Fitting a helical minibinder to an antibiotic biosynthesis monooxygenase

This site poses a mixed chemical problem: aromatic and aliphatic side chains lie beside arginines, histidines and exposed loop backbone, so a binder has to cover greasy surface without stranding polar groups. The target was an antibiotic biosynthesis monooxygenase from Alphaproteobacteria, possibly one domain of the full protein, and the binder was a 63-residue minibinder. All structures and outcomes here came from computational prediction, and none was measured in an assay.

Target sequence: MYIAMNRFKVIKGMEAEFEEVWRNRPRNLHEMEGYVSFNLLKGATAEDHTLYSSHTVWQTQENFVAWTKSQQFRDSHKGAGDRKPMFLGHPNFEGFESVEGVG

Starting binder: MTLVEEIVELAQRMLEQGAAPAAVRLVLGDAGYMNAKDDKELERVFDGVEEAIEEHEERLRRQ

Mutations always refer to the binder. Each trial was built on and compared with the working design, meaning the best one up to that point.

1. The first trial combined A to V at position 22, A to V at 31 and M to L at 34, all in helix 2. A22 had touched target F64, V65 and T68, A31 had touched P91, and M34 had reached F18, V21, M86 and F87. The prediction was a far worse binder. The valines kept the alanines' partners, but L34 retained only F87, and binder Y33 lost its side-chain hold on target R83. Branched leucine may have lacked the reach for this hydrophobic pocket, though the valines could share the blame.

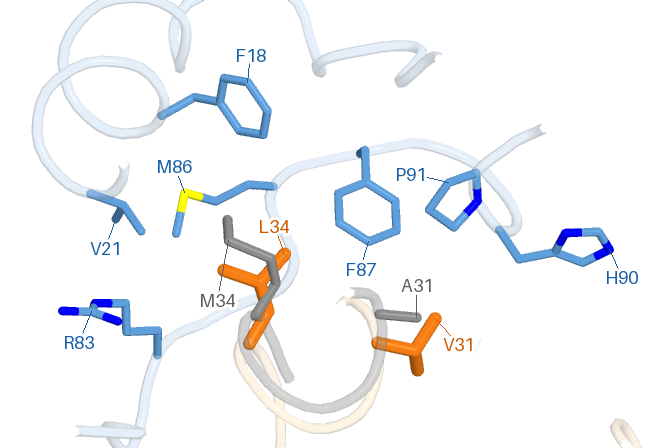
M to L at 34 and A to V at 31 near target F18, V21, M86, F87 and P91, with old side chains gray, new ones orange and target residues blue. Dashes in these pictures mark polar contacts in a single prediction; some don't hold up in repeat predictions, and the text doesn't count them.

2. E to K at position 43 reversed a helix 3 charge that had formed a salt bridge with target R74. It had no appreciable effect on predicted binding. K43 found no lasting partner, which suggested that the bridge had been worth little.

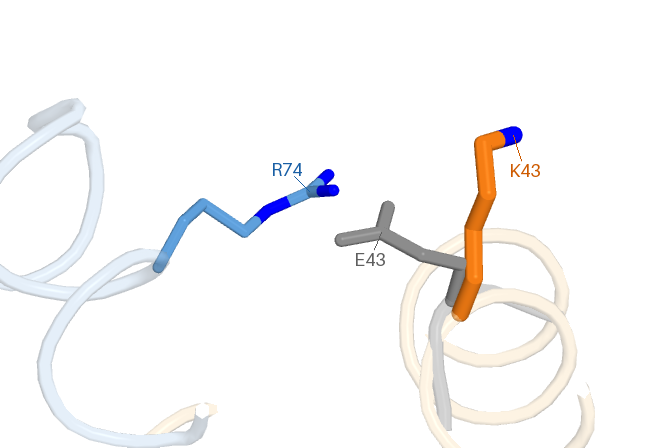
E to K at 43 beside target R74.

3. M to S at position 34 put a small polar group where methionine had met target F18, V21, M86 and F87. This came out as probably looser than the working design. S34 touched only F87, and binder A31 slipped away from target P91. Leaving the pocket unfilled was the likely cost.

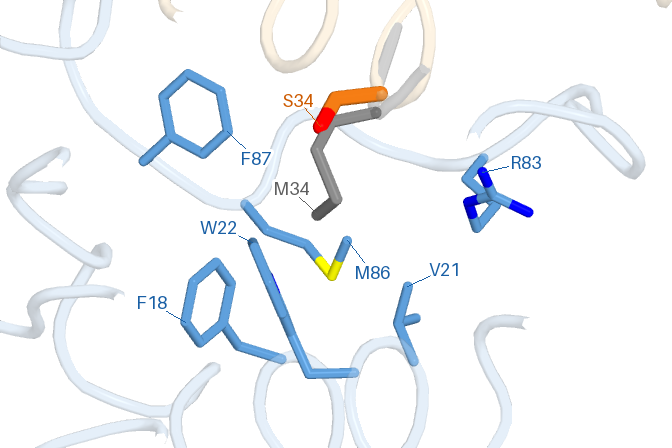
M to S at 34 with target F18, V21, M86 and F87.

4. L to M at position 42 changed a helix 3 residue that had rested against target H77 and A80. The result was a better predicted binder, and it became the working design. M42 touched only H77, so added contacts did not explain the gain. Its flexible chain may simply have fitted the histidine more comfortably.

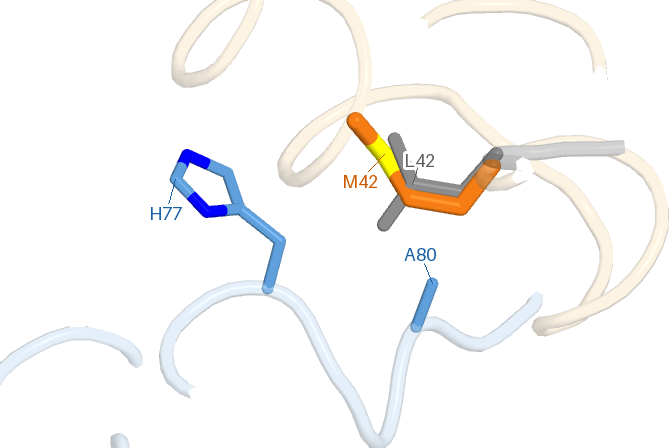
L to M at 42 with target H77 and A80.

5. Next came G to T at position 29, Y to F at 33 and D to T at 39. G29 had grazed target H77, while Y33 had lain against R25, H77, G79, A80 and R83. D39, in helix 3, had touched K78 and hydrogen-bonded to the backbone of G79 and A80. The set was predicted to be unfavorable. F33 kept the tyrosine's partners and T29 gained a hydrogen bond to H77, but T39 only brushed A80. Losing the carboxylate's grip on the loop was a plausible cause, although crowding at 29 could not be excluded.

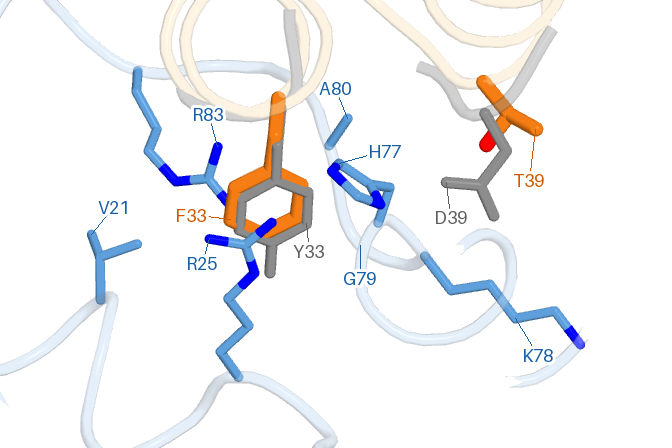
Y to F at 33 and D to T at 39 with target R25, H77, K78, G79, A80 and R83.

6. This trial made A to Y at position 31, Y to F at 33 and M to F at 34. A31 had touched only target P91, Y33 had lain between target R25 and the loop around A80, and M34 now met F18, V21 and F87. The design was probably tighter, and all three mutations were carried forward alongside M42. Y31 spread across F87, H90 and P91, F33 picked up V21, and F34 contacted F18, V21, W22, M86 and F87. Fuller coverage of hydrophobic surface probably helped, but the trial could not credit any one mutation.

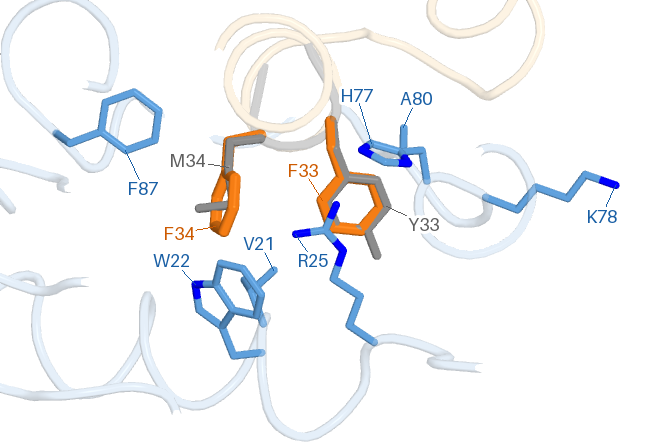
Y to F at 33 and M to F at 34 with target V21, W22, R25, H77 and F87.

7. Y to M at position 31 removed the ring lying over target F87, H90 and P91. Predicted binding was essentially unchanged, so the working design stayed. M31 touched only H90, suggesting that the tyrosine's broad coverage was dispensable.

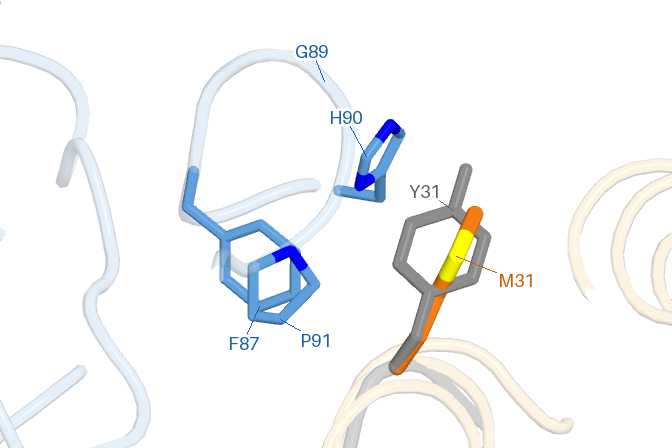
Y to M at 31 with target F87, H90 and P91.

8. A to Q at position 22 and A to S at 23 came with A to L at 36, in the binder's loop. The alanines had respectively touched target F64, V65 and T68, touched F93, and skimmed A80 through D82. The computed effect was negligible. Each replacement kept the same neighbors, so these spots apparently had room to spare but offered no new grip.

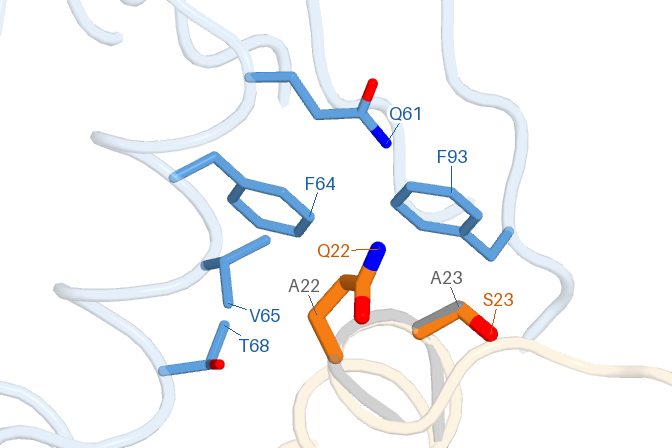
A to Q at 22 and A to S at 23 with target F64, V65, T68 and F93.

9. A to V at position 23 was joined by K to E at 40 and F to E at 46, both in helix 3. A23 had touched target F93, K40 had no regular partner, and F46 had leaned on F73, R74 and H77. The prediction could not be told apart from the working design's. V23 kept F93 and E40 stayed free. E46 gave up F73 but formed a salt bridge with R74 and a hydrogen bond to H77, perhaps an even trade.

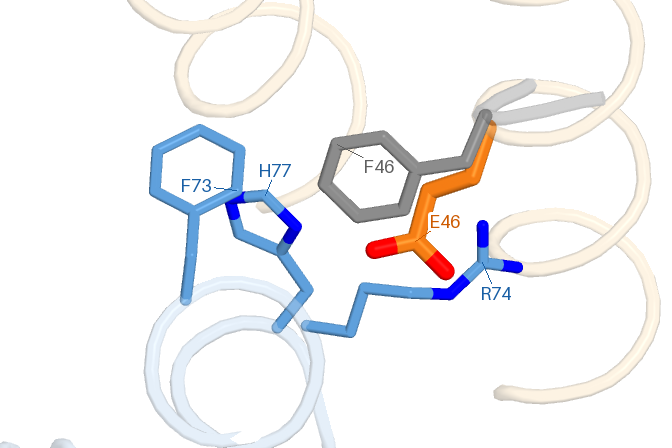
F to E at 46 with target F73, R74 and H77.

10. The mutations here were D to N at position 30, Y to Q at 31 and F to W at 46. D30 had hydrogen-bonded to target N6, touched F8 and formed a salt bridge with target R25. Y31 had covered F87, H90 and P91, and F46 had met F73, R74 and H77. Modelled binding held level. Q31 and W46 kept those partners, while N30 lost N6 and hydrogen-bonded to the arginine instead. A full charge at 30 seemed unnecessary.

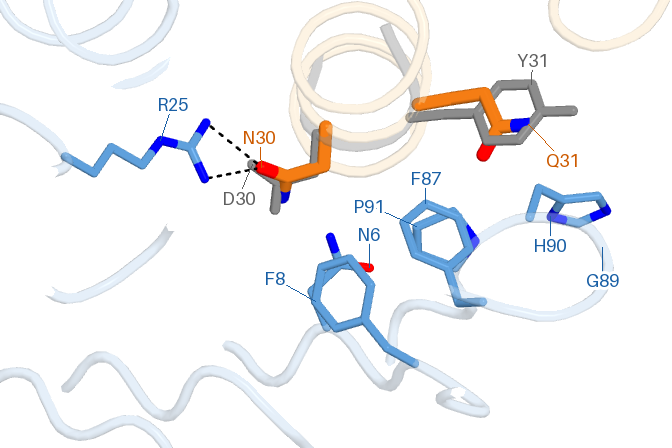
D to N at 30 and Y to Q at 31 with target N6, F8, R25, F87, H90 and P91.

11. L to E at position 26 put an acid in place of the helix 2 leucine nestled among target N6, F64, W67 and F93. It had no clear predicted effect. E26 lost W67 but kept the others, along with a backbone hydrogen bond to N6. A charge among aromatics would ordinarily be costly, and the contacts did not explain this tolerance.

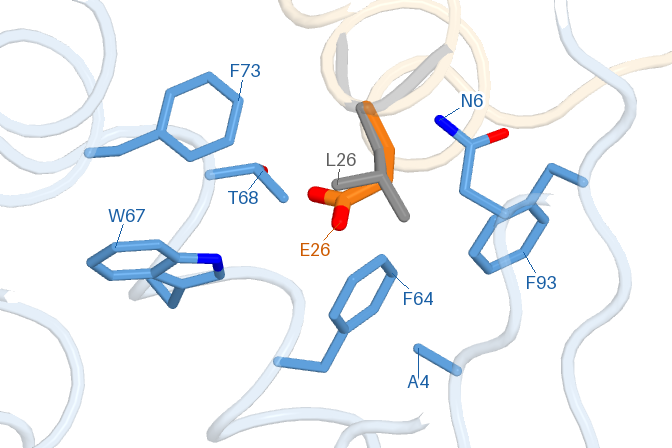
L to E at 26 with target N6, F64, W67 and F93.

12. F to A at position 33 removed a ring that had touched target V21, R25, H77, G79 and A80. The variant probably bound about as well as the working design. A33 kept only H77, and several hydrogen bonds to the target's loop disappeared, while binder D30 gained one to H77. The ring was apparently less important than its many neighbors implied.

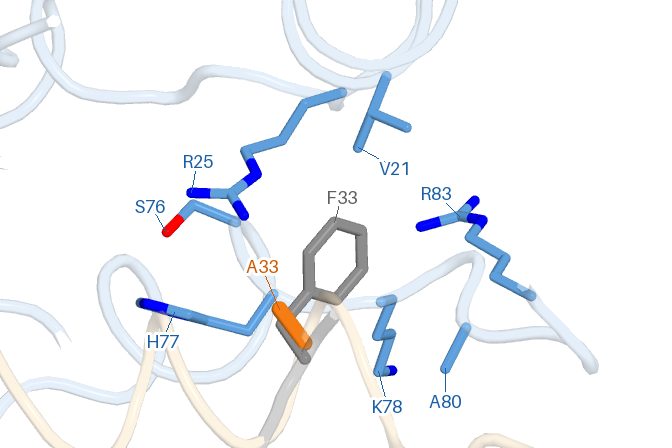
F to A at 33 with target V21, R25, H77, A80 and R83.

13. F to V at position 46 shrank the side chain resting on target F73, R74 and H77. No real change in binding was predicted. V46 touched only R74, so aromatic packing here seemed to contribute little.

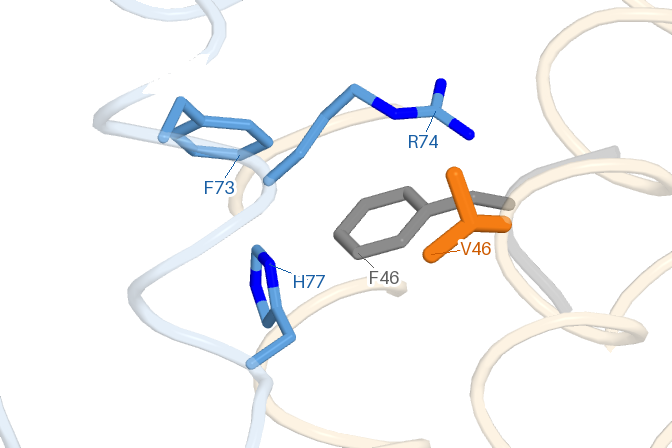
F to V at 46 with target F73, R74 and H77.

14. Y to F at position 31 took the hydroxyl off the ring covering target F87, H90 and P91. The computed effect was neutral. F31 kept the same partners, as expected if the hydroxyl had been doing little.

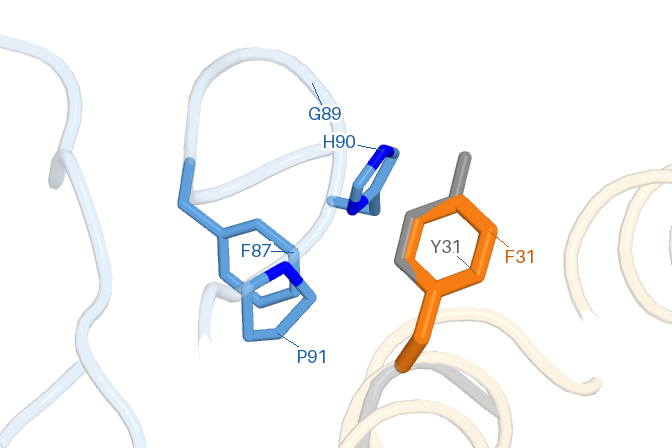
Y to F at 31 with target F87, H90 and P91.

15. D to N at position 30 was combined with K to I at 37 and F to L at 46. D30 had engaged target N6, F8 and R25, the loop residue K37 had made a backbone-to-backbone hydrogen bond with D82, and F46 had met F73, R74 and H77. Binding was probably no different. N30 again hydrogen-bonded to target R25, and L46 lost F73. I37 preserved the bond to D82, presumably because that bond did not involve the side chain.

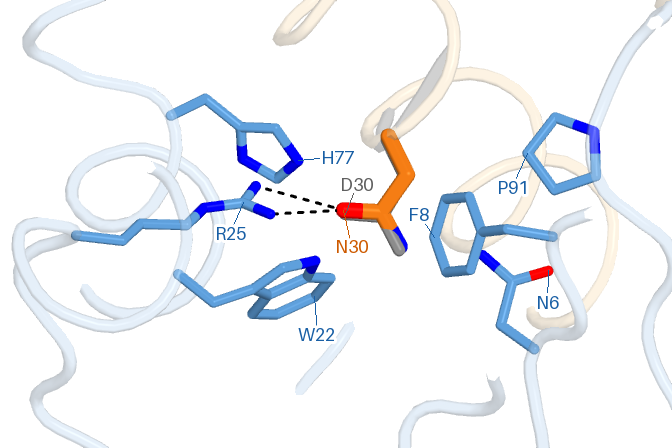
D to N at 30 with target N6, F8 and R25.

16. N to H at position 35, at the end of helix 2, accompanied F to L at 46 and E to D at 50. N35 had grazed target F87, F46 had touched F73, R74 and H77, and E50 had just reached R74. The result was a comparable predicted binder. H35 settled against F87, L46 lost F73, and binder E43, D47 and D50 all formed salt bridges with R74. Exposure to water may have limited their value.

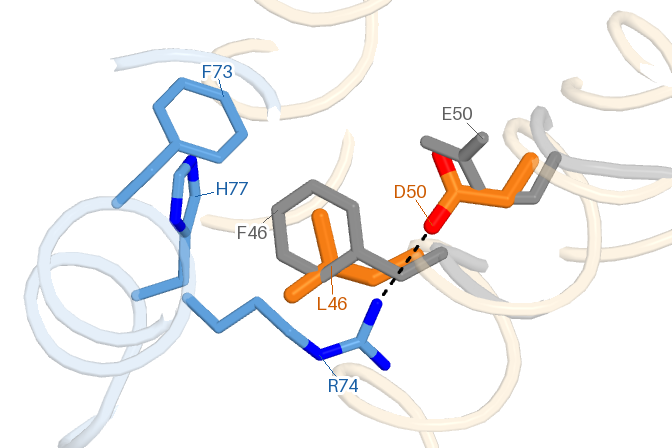
F to L at 46 and E to D at 50 with target F73, R74 and H77.

17. Y to N at position 31, F to Q at 33 and F to Y at 46 were made together. Y31 had covered target F87, H90 and P91, F33 had spanned from V21 to the loop around A80, and F46 had met F73, R74 and H77. The combination was computed to be unfavorable. N31 kept only P91, Q33 traded most of the ring's packing for hydrogen bonds to target R25 and the K78 backbone, and Y46 added one to H77. Each position had tolerated other changes, so making 31 and 33 polar together may have cost more than the new bonds repaid.

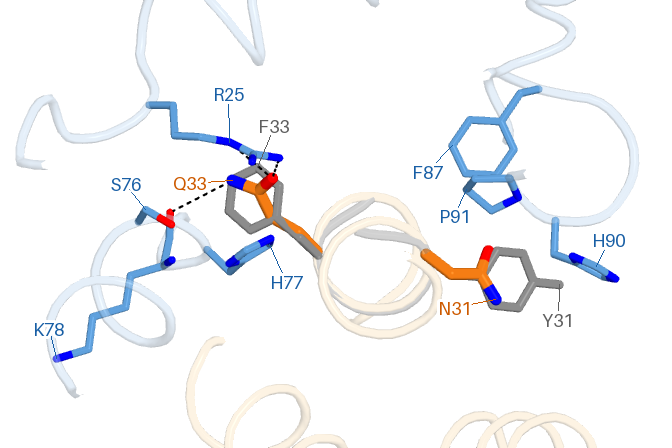
F to Q at 33 and Y to N at 31 with target R25, H77, K78, F87, H90 and P91.

18. F to E at position 46 was made alone, replacing the ring against target F73, R74 and H77. Predicted affinity was about that of the working design. E46 again lost F73, formed a salt bridge with R74 and hydrogen-bonded to H77, supporting the idea that polar contacts could stand in for packing here.

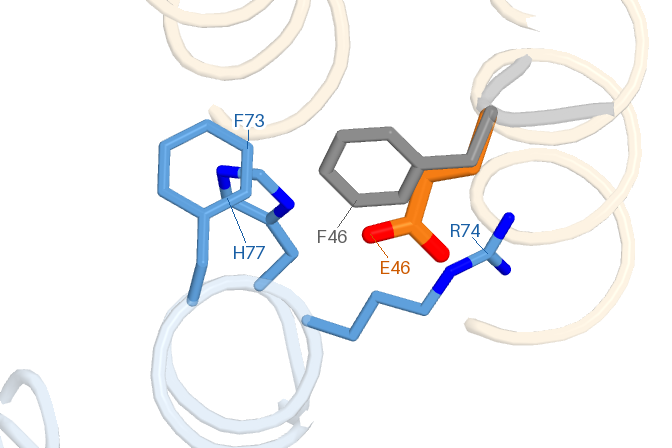
F to E at 46 on its own, with target F73, R74 and H77.

The best design overall came from trial 6 and carried A to Y at 31, Y to F at 33, M to F at 34 and L to M at 42. It was predicted to bind far better than the start, with a confidently modelled interface.

Final binder: MTLVEEIVELAQRMLEQGAAPAAVRLVLGDYGFFNAKDDKEMERVFDGVEEAIEEHEERLRRQ

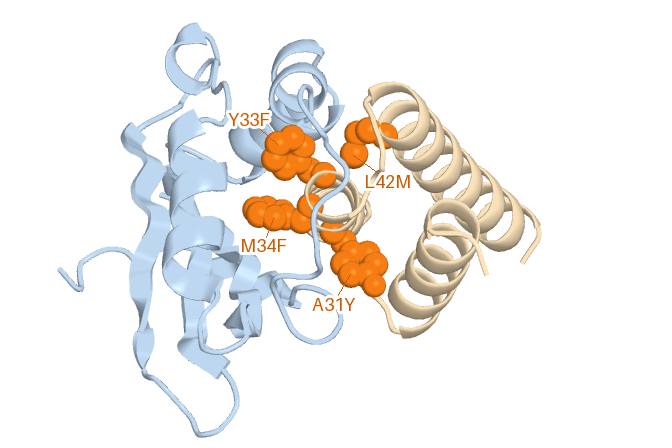
The whole final complex, with the target pale blue, the binder pale orange and the side chains that differ from the start as orange spheres.

For this target, the predictions favored an interface carried mainly by binder helix 2, with a large hydrophobic side chain at 34 reaching target F18, V21, W22, M86 and F87. Phenylalanine there was part of the best design, whereas serine alone and leucine in combination fared worse. They also favored methionine over leucine at 42, against target H77. Aspartate at 39, bonded to the target's loop backbone, and glycine at 29 looked worth keeping, though they were only changed together.

Position 31 accepted Y, F, M or Q, and 33 accepted even alanine, but the predictions argued for caution over making both polar at once. Binder 22, 23, 26, 30, 37 and 46 contacted the target yet tolerated substitution, while the contacts made by binder L10, R25 and V27 were never tested by mutation. Extra salt bridges to target R74 brought no predicted gain. The main things to avoid appeared to be underfilling the pocket at 34 and giving up hydrophobic coverage beside it in exchange for hydrogen bonds.